Nanobody variants against an NfeD-like domain

The target is an NfeD-like C-terminal domain-containing protein from Mycobacteriales, possibly a single domain of it.

Target sequence: MEDPVLGSTGKLTSPIRGAGMLGEVLVAIRGGTELYIARSTEPLDAGTTVLVVTVHPGRIVDVVPWIPLDLGPGGDISK

Starting nanobody: QVQLVETGGGLVQPGGSLRLSCTASGFTFRDYPMNWVRQAPGKGLEWLSSISAQSGRLLYADSVKGRFTISRDNAKNTLYLQMNSLQPDDTAVYFCAKETPLPGGLRWFYWGQGTQVTVSS

Computed backbone of the complex, before any changes:
């Protein structure tokens, strides 16, 4: 993956109210986190973990909800 | 260093099947959940499926549920995606991905280079 933001996860810091509406997302990148403008086709609440699926100019990203698998007690390294 | 290498892509007719493989090295494969993600031409990433490290939990996107099957062989450090009933809309580069947790509930993903799947008559 050549774009460091594409395929990264983030956490919404403000909600996205639906298609055409904007929110804010804190994205995990190399060396820390950065704030991006987030778009989604569906409403998403603040605090939702998301995956960046498209990167646009102007620090705008399209996101979808991301639900990580629980590994259970034997897989604690995925905390 | 984490390395993921996808193989098994190719050209297939609509209704056909393919099995993708992803060989992992540079980490303890059996301890991490793994994912398949695809990117169609000119489109963004689409998550397809996830598999837990060892608990047998599987997740599928609605777009592939019932047609694709994720599996893994921890002894061979290999992740698989069996794809049946392929349609032209399944044409994409397919990536396997390893996630690593970060503080604050964030995740870091390591990606392979991908393998091209083309479904065309």
């Amino acid at each position: 993956m050549e774009d460091p933001v594409l395929g990264s996860t983030g956490k919404l810091t403000s909600p996205i109210r639906g298609a055409g509406m904007l929110g804010e997302v804190l994205v995990a990148i190399r060396g820390g986190t950065e704030l991006y403008i987030a778009r989604s086709t569906e409403p998403l609440d603040a605090g939702t973990t998301v995956l960046v699926v498209t990167v646009h100019p102007g620090r705008i990203v399209d996101v979808v909800p991301w639900i990580p698998l629980d590994l259970g007690p034997g897989g604690d390294i995925s905390k | 260093q984490v390395q993921l290498v996808e193989t098994g892509g190719g050209l297939v007719q609509p209704g056909g099947s393919l099995r993708l493989s992803c060989t992992a090295s540079g980490f303890t494969f059996r301890d991490y959940p793994m994912n398949w993600v695809r990117q169609a031409p000119g489109k963004g990433l689409e998550w397809l499926s996830s598999i837990s490290a060892q608990s047998g939990r599987l997740l599928y996107a609605d777009s592939v549920k019932g047609r694709f099957t994720i599996s893994r062989d921890n002894a061979k450090n290999t992740l698989y995606l069996q794809m049946n009933s392929l349609q032209p809309d399944d044409t994409a580069v397919y990536f396997c991905a390893k996630e690593t947790p970060l503080p604050g509930g964030l995740r870091w993903f390591y990606w392979g280079q991908g393998t091209q799947v083309t479904v065309s008559s």

The site combines strand residues, including T9, G10 and A28, with a largely hydrophobic loop carrying W66, P68 and L69. At the start, the nanobody's CDR3 spans both parts, CDR1 and CDR2 meet target L69, and framework L45 rests against target M1, L6 and V53. Numbering is sequential along each chain and follows no antibody scheme. All structures are computed, and every outcome is a prediction drawn from them, with nothing measured.

The first variant combines L59→F and F109→R, and the model finds it less likely to bind than the starting design. Binder L59 originally touches target L69, while F109 lies against target T9 and W66. The variant has no reliable pose. A charge may be unwelcome where the phenyl ring sat, but the two replacements cannot be separated.

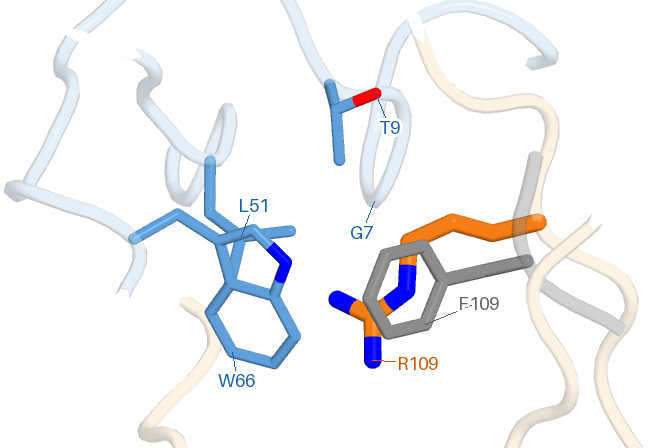
Binder F109→R near target T9, L51 and W66, with the old side chain in gray, the new in orange and target residues in blue. In every panel, a dashed line is a polar contact in that particular model; a bond that most other predictions lack is treated as absent in the text.

L59→W with R107→K also makes binding less likely, by the model. In the start, binder R107 contacts target T9 and P68 and forms a backbone hydrogen bond to T9. Lysine keeps the charge with less reach, and tryptophan may crowd target L69, though the pose is too uncertain to tell.

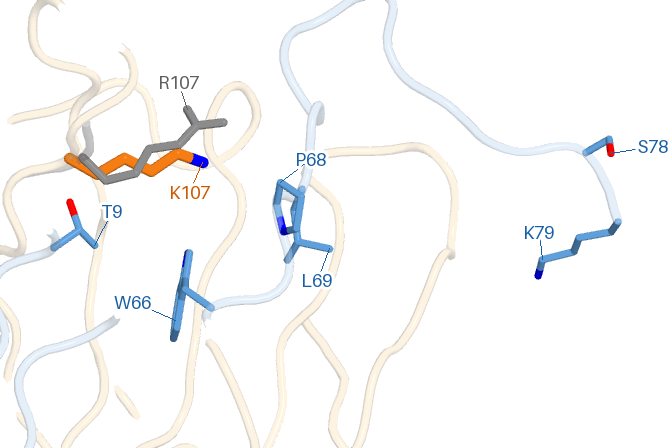
Binder R107→K beside target T9, W66 and P68.

With P33→T and R107→Y, the nanobody is predicted to be more likely to bind. Binder T33 keeps proline's contact with target L69, gives up L71 and adds a hydrogen bond to D70. Binder Y107 retains arginine's contacts and also reaches target W66. Either the new polar bond or the aromatic packing could be responsible. Both replacements carry forward into the current lead.

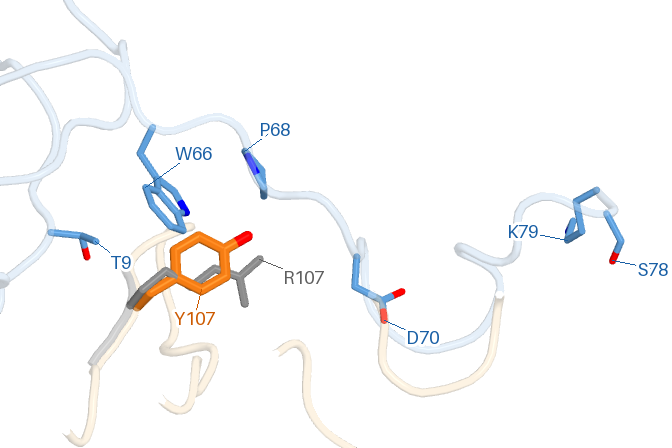
Binder R107→Y among target T9, W66, P68 and D70.

N35→W and R57→I give a variant that the model rates far less likely to bind than the current lead. Binder N35 sits against target W66 in the lead, and R57 against target L69. No dependable pose emerges afterward. One possibility is that a second indole has no room beside target W66.

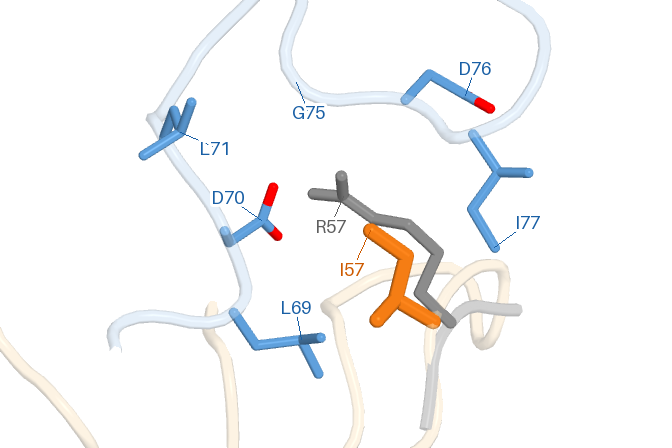
Binder R57→I, laid onto the earlier design's pose, near target L69, D70 and D76.

Pairing N35→V with F109→Y lowers the modelled likelihood of binding. Binder Y109 keeps its packing against target T9 and W66 and adds a hydrogen bond to W66, while binder E99 gains target P68. However, binder positions 35 and 107 both lose contact with W66, which may outweigh those gains.

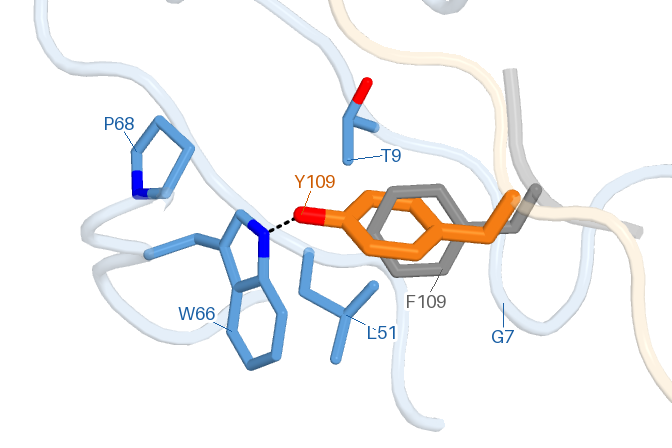
Binder F109→Y beside target T9, L51 and W66.

The variant carrying W108→G and F109→Y is less likely to bind, by the model, and cannot be placed with confidence. Glycine removes an indole that lay against target I29 and R30, and may loosen CDR3. Tyrosine at binder 109 now appears in two unfavorable variants, though never alone.

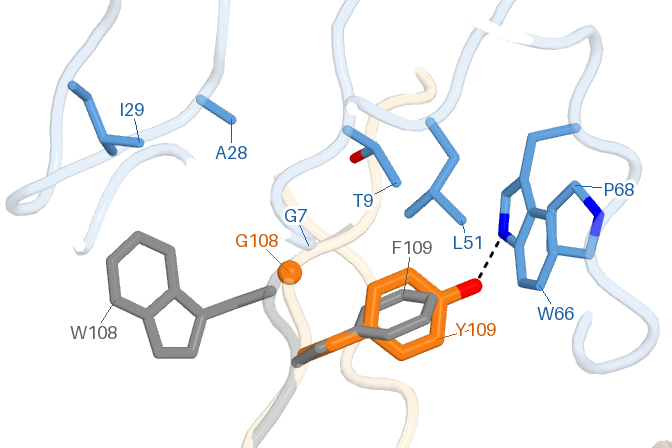
Binder W108→G and F109→Y with target T9, I29 and W66.

T33→I together with W108→R makes predicted binding more likely. Binder I33 stays on target L69, trading the hydrogen bond to target D70 for a backbone one to S78. Binder R108 only grazes target R30, so the tryptophan's packing appears dispensable. Elsewhere, binder Q54 gains a backbone hydrogen bond to target D76. The added hold on this loop may explain the result, and the variant becomes the current lead.

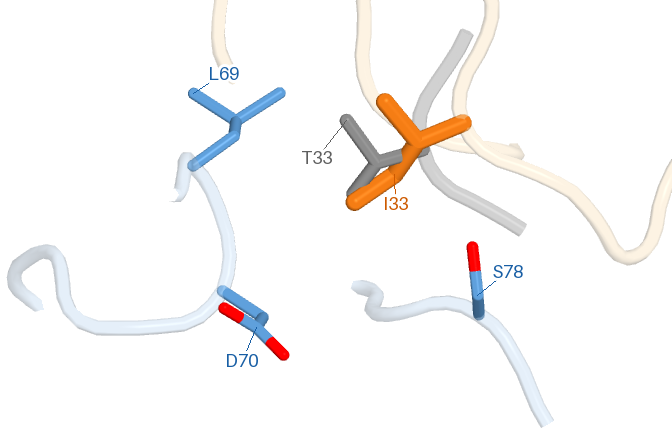
Binder T33→I near target L69, D70 and S78.

After Q54→K and Y107→A, the model finds the nanobody about as likely to bind as before. Both positions keep their backbone hydrogen bonds, to target D76 and T9 respectively. Alanine loses the ring's packing on target T9, W66 and P68, and binder L106 leaves target A28. In possible compensation, binder R57 forms a salt bridge with target D70 and binder L59 meets target L69. The current lead stays.

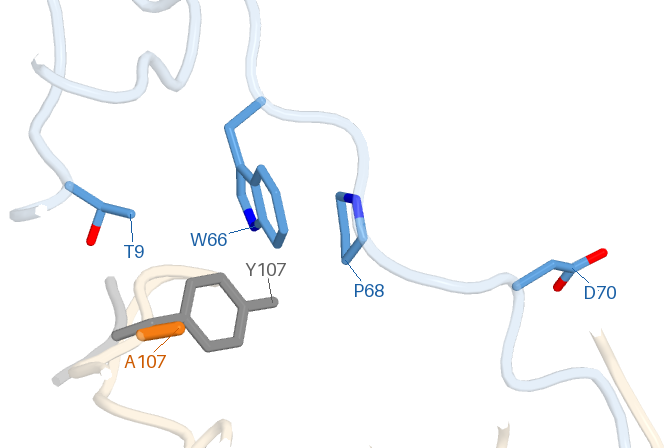
Binder Y107→A facing target T9, W66, P68 and D70.

S52→R plus Q54→R is less likely to bind, according to the model. Binder S52 hardly reaches the target, whereas R52 lies against target L69 and forms a salt bridge with D76. Binder R54 preserves the backbone hydrogen bond to D76. These contacts do not explain the decline.

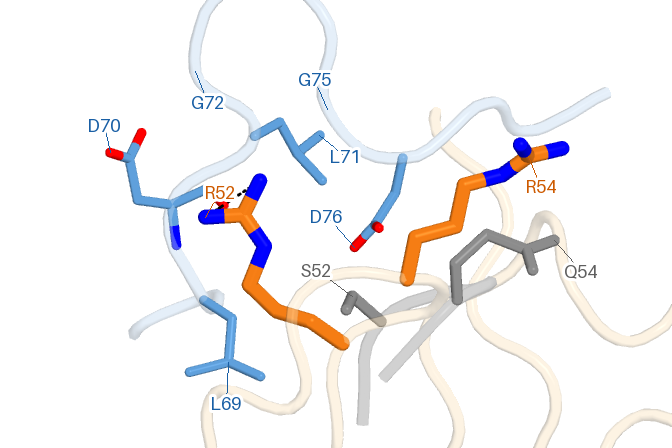
Binder S52→R and Q54→R near target L69, D70 and D76.

Y32→S and S55→H leave the design less likely to bind in the model. Binder position 32 loses its packing on target S78, as does P101, and positions 54 and 55 lose their backbone hydrogen bonds to target D76. New contacts with target W66 and L69 apparently do not make up for releasing this stretch of loop.

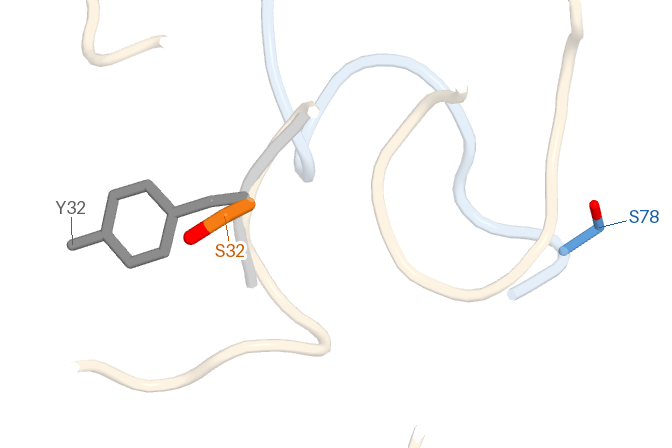
Binder Y32→S next to target S78.

For S55→R with L106→V, the computed likelihood of binding falls. Valine touches the same target residues as leucine, T9, G10 and A28, but the pose shifts. Both backbone hydrogen bonds to target D76 disappear, along with packing on S78 and L51. Those losses may outweigh new contacts with target T49, W66 and L69.

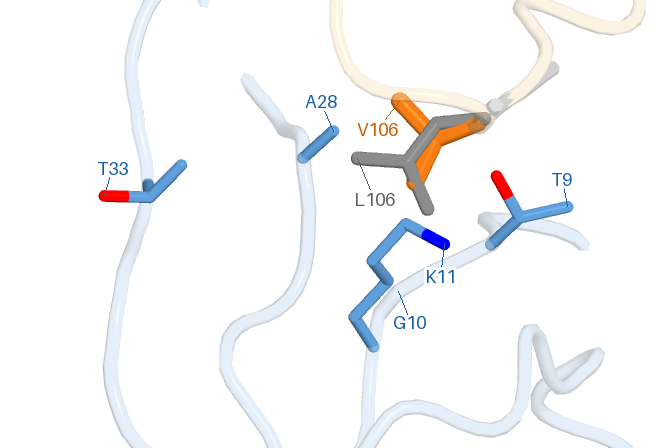
Binder L106→V over target T9, G10 and A28.

The model judges a variant with I33→T and L106→F more likely to bind. Where leucine covered target T9, G10 and A28, phenylalanine covers target K11, L26, A28 and T33, suggesting that a flat ring suits this strand surface. Binder T33 keeps target L69, but its position's bond to target S78 goes, as does P101's contact there. In the shifted pose, binder L59 gains target I67 and L69, and framework F95 gains target M1. Both replacements enter the current lead, with their separate shares unknown.

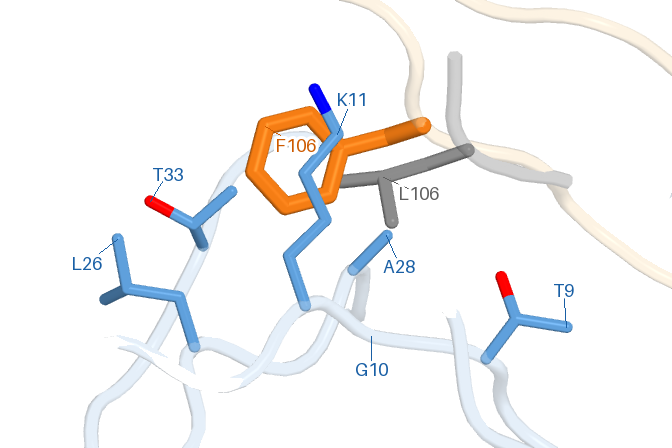
Binder L106→F against target K11, L26, A28 and T33.

S55→N combined with Y107→L is far less likely to bind, by the model. Binder position 55 has no stable contact before or after. In the current lead, Y107 hydrogen-bonds to the backbone of target D70, a bond that leucine loses despite keeping the packing on target T9, W66 and P68. That loss plausibly contributes, along with binder S50 leaving target L69 and binder L59 leaving target I67.

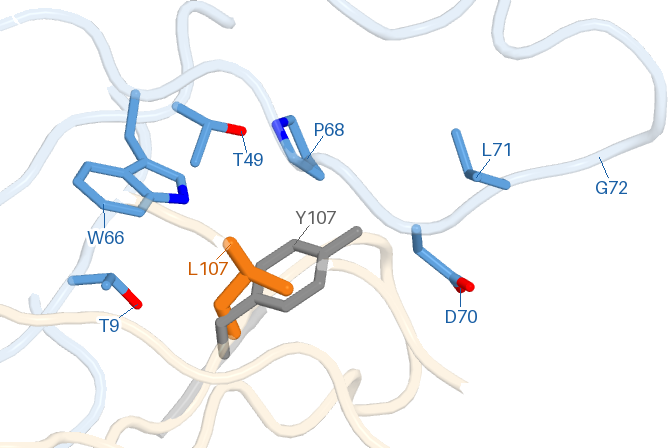
Binder Y107→L with target T9, W66, P68 and D70.

Q54→R alongside Y107→L makes binding less likely in the prediction. Binder R54 only brushes target D70, where glutamine had no lasting contact. The pose moves and gains hydrogen bonds to target D70 and G7, but binder positions 107 and 99 lose theirs to the backbone of target D70 and L69, and F106 leaves target L26. The bonds to the loop backbone seem hard to replace.

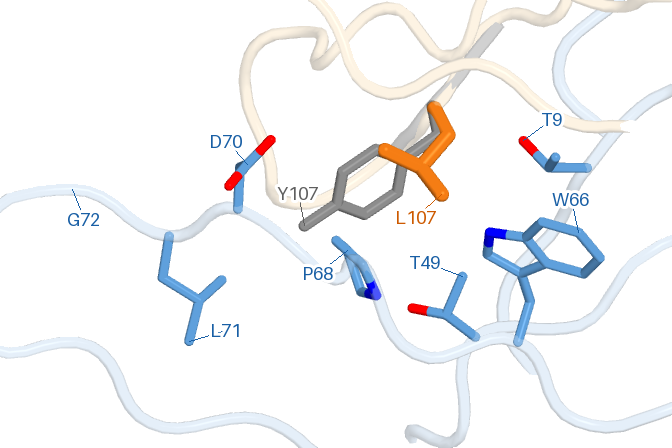
Binder Y107→L near target W66, P68, D70 and L71.

With P101→D and Y107→T, modelled binding becomes far less likely. Binder P101 rested on target D70, whereas aspartate makes no steady contact, perhaps because the like charges repel. Threonine holds target T9 but gives up W66, P68 and the bond to D70. As the pose shifts, binder E99 also loses its hydrogen bond to target L69.

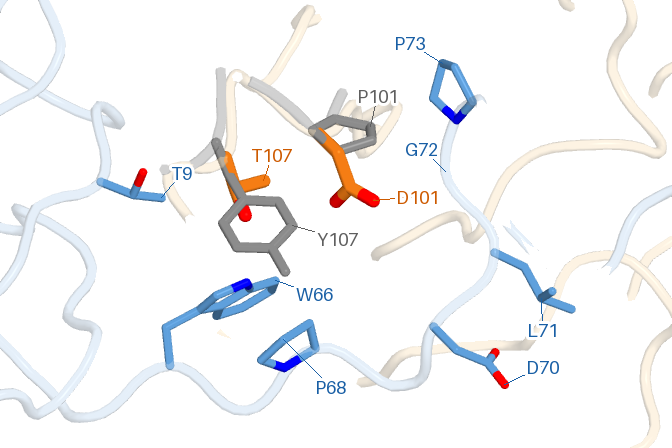
Binder P101→D and Y107→T around target T9, P68 and D70.

E99→W and R108→V yield a variant that is far less likely to bind, by the model. In the lead, binder E99 lies against target W66 and P68 and hydrogen-bonds to the backbone of L69 and D70, while R108 has no stable partner. The variant has no trustworthy pose, but exchanging that carboxylate for a bulky indole is the more obvious suspect.

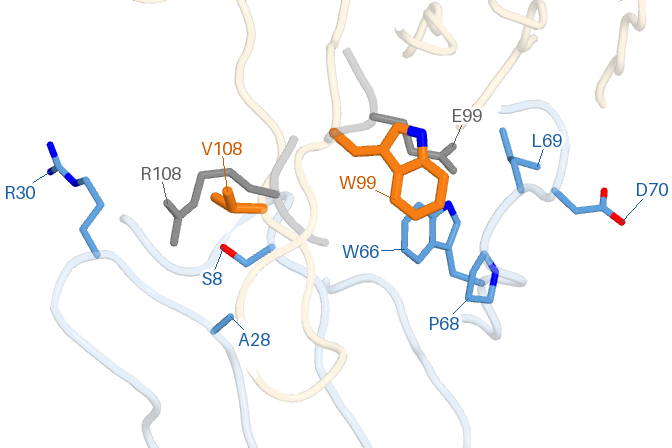
Binder E99→W and R108→V with target R30, W66, L69 and D70.

The pair E99→N and F106→L likewise comes out far less likely to bind in the model, with its placement unresolved. Asparagine may be too short to reach the target's loop backbone, and leucine removes the ring from target K11, L26, A28 and T33. Earlier leads tolerated leucine, which points toward position 99 without isolating it.

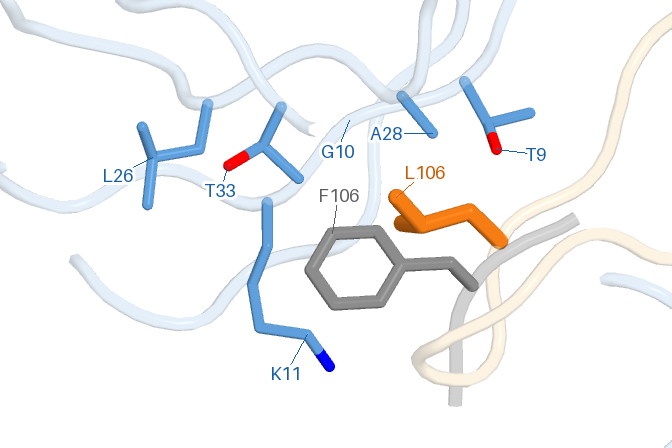
Binder F106→L beside target K11, L26, A28 and T33.

S55→R with F106→W sharply reduces the predicted likelihood of binding. Binder position 55 still has no steady partner, and tryptophan keeps phenylalanine's contacts while adding target G10. Elsewhere, binder W47 loses target W66 and binder L59 loses target I67. The larger ring may disturb the wider fit, although an effect of the arginine cannot be excluded.

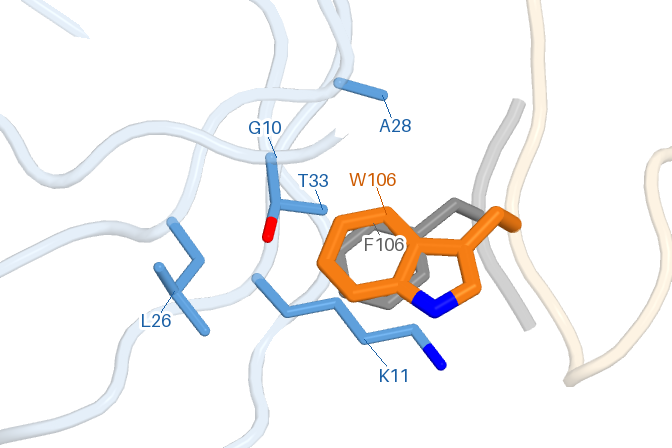
Binder F106→W over target G10, K11, L26, A28 and T33.

A variant with Y107→L and R108→K is less likely to bind, by the model. Lysine, replacing an unengaged arginine, just skims target T9. Leucine adds target T49 but again lacks the bond to the D70 backbone. New hydrogen bonds to target W66 and K79 apparently fail to offset this and the packing lost at target L26, I67 and L69.

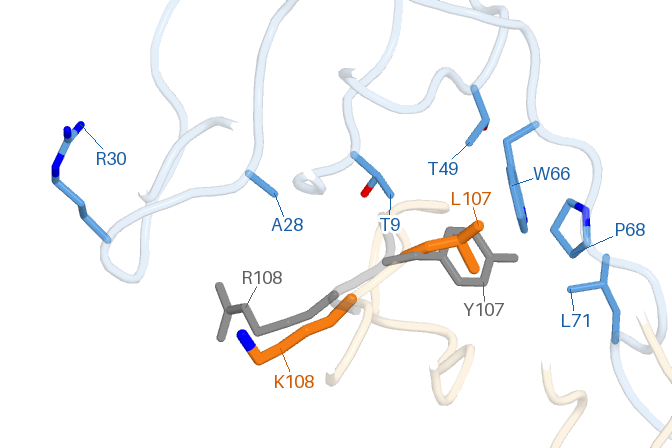
Binder Y107→L and R108→K near target T9, R30, T49 and W66.

The best design overall is the lead formed by I33→T and L106→F. It differs from the start by P33→T, L106→F, R107→Y and W108→R. The model rates it far more likely to bind than the start, with moderate confidence in its interface.

Final nanobody: QVQLVETGGGLVQPGGSLRLSCTASGFTFRDYTMNWVRQAPGKGLEWLSSISAQSGRLLYADSVKGRFTISRDNAKNTLYLQMNSLQPDDTAVYFCAKETPLPGGFYRFYWGQGTQVTVSS

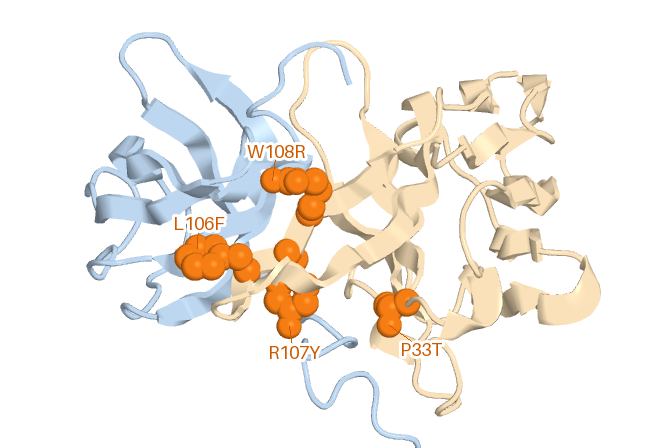
The whole final complex, with the target in pale blue, the binder in pale orange and side chains that differ from the start as orange spheres.

The predictions favor a binder whose CDR3 holds both the target's strands and its W66 to D70 loop. That means phenylalanine at binder 106 for the surface around target L26 and A28, tyrosine at 107 to pack against target W66 and P68 while bonding to the D70 backbone, glutamate at 99 for the backbone of target L69 and D70, and phenylalanine at 109 against target T9, L51 and W66. Small or aliphatic side chains at binder 33, 50, 52 and 59 surround target L69, while hydrophobic framework residues L45, W47, F95 and W111 extend the interface.

Because the replacements come in pairs, the cautions are inferences. The predictions disfavor tryptophan at binder 35, 99 or 106, aromatic bulk at 59, aspartate at 101, and arginine or tyrosine at 109. They also disfavor giving up Y107 once it bonds to the target's loop backbone, although alanine is tolerated in an earlier lead. An extra salt bridge or hydrogen bond does not by itself make predicted binding more likely, so each replacement is best judged by what the whole interface keeps.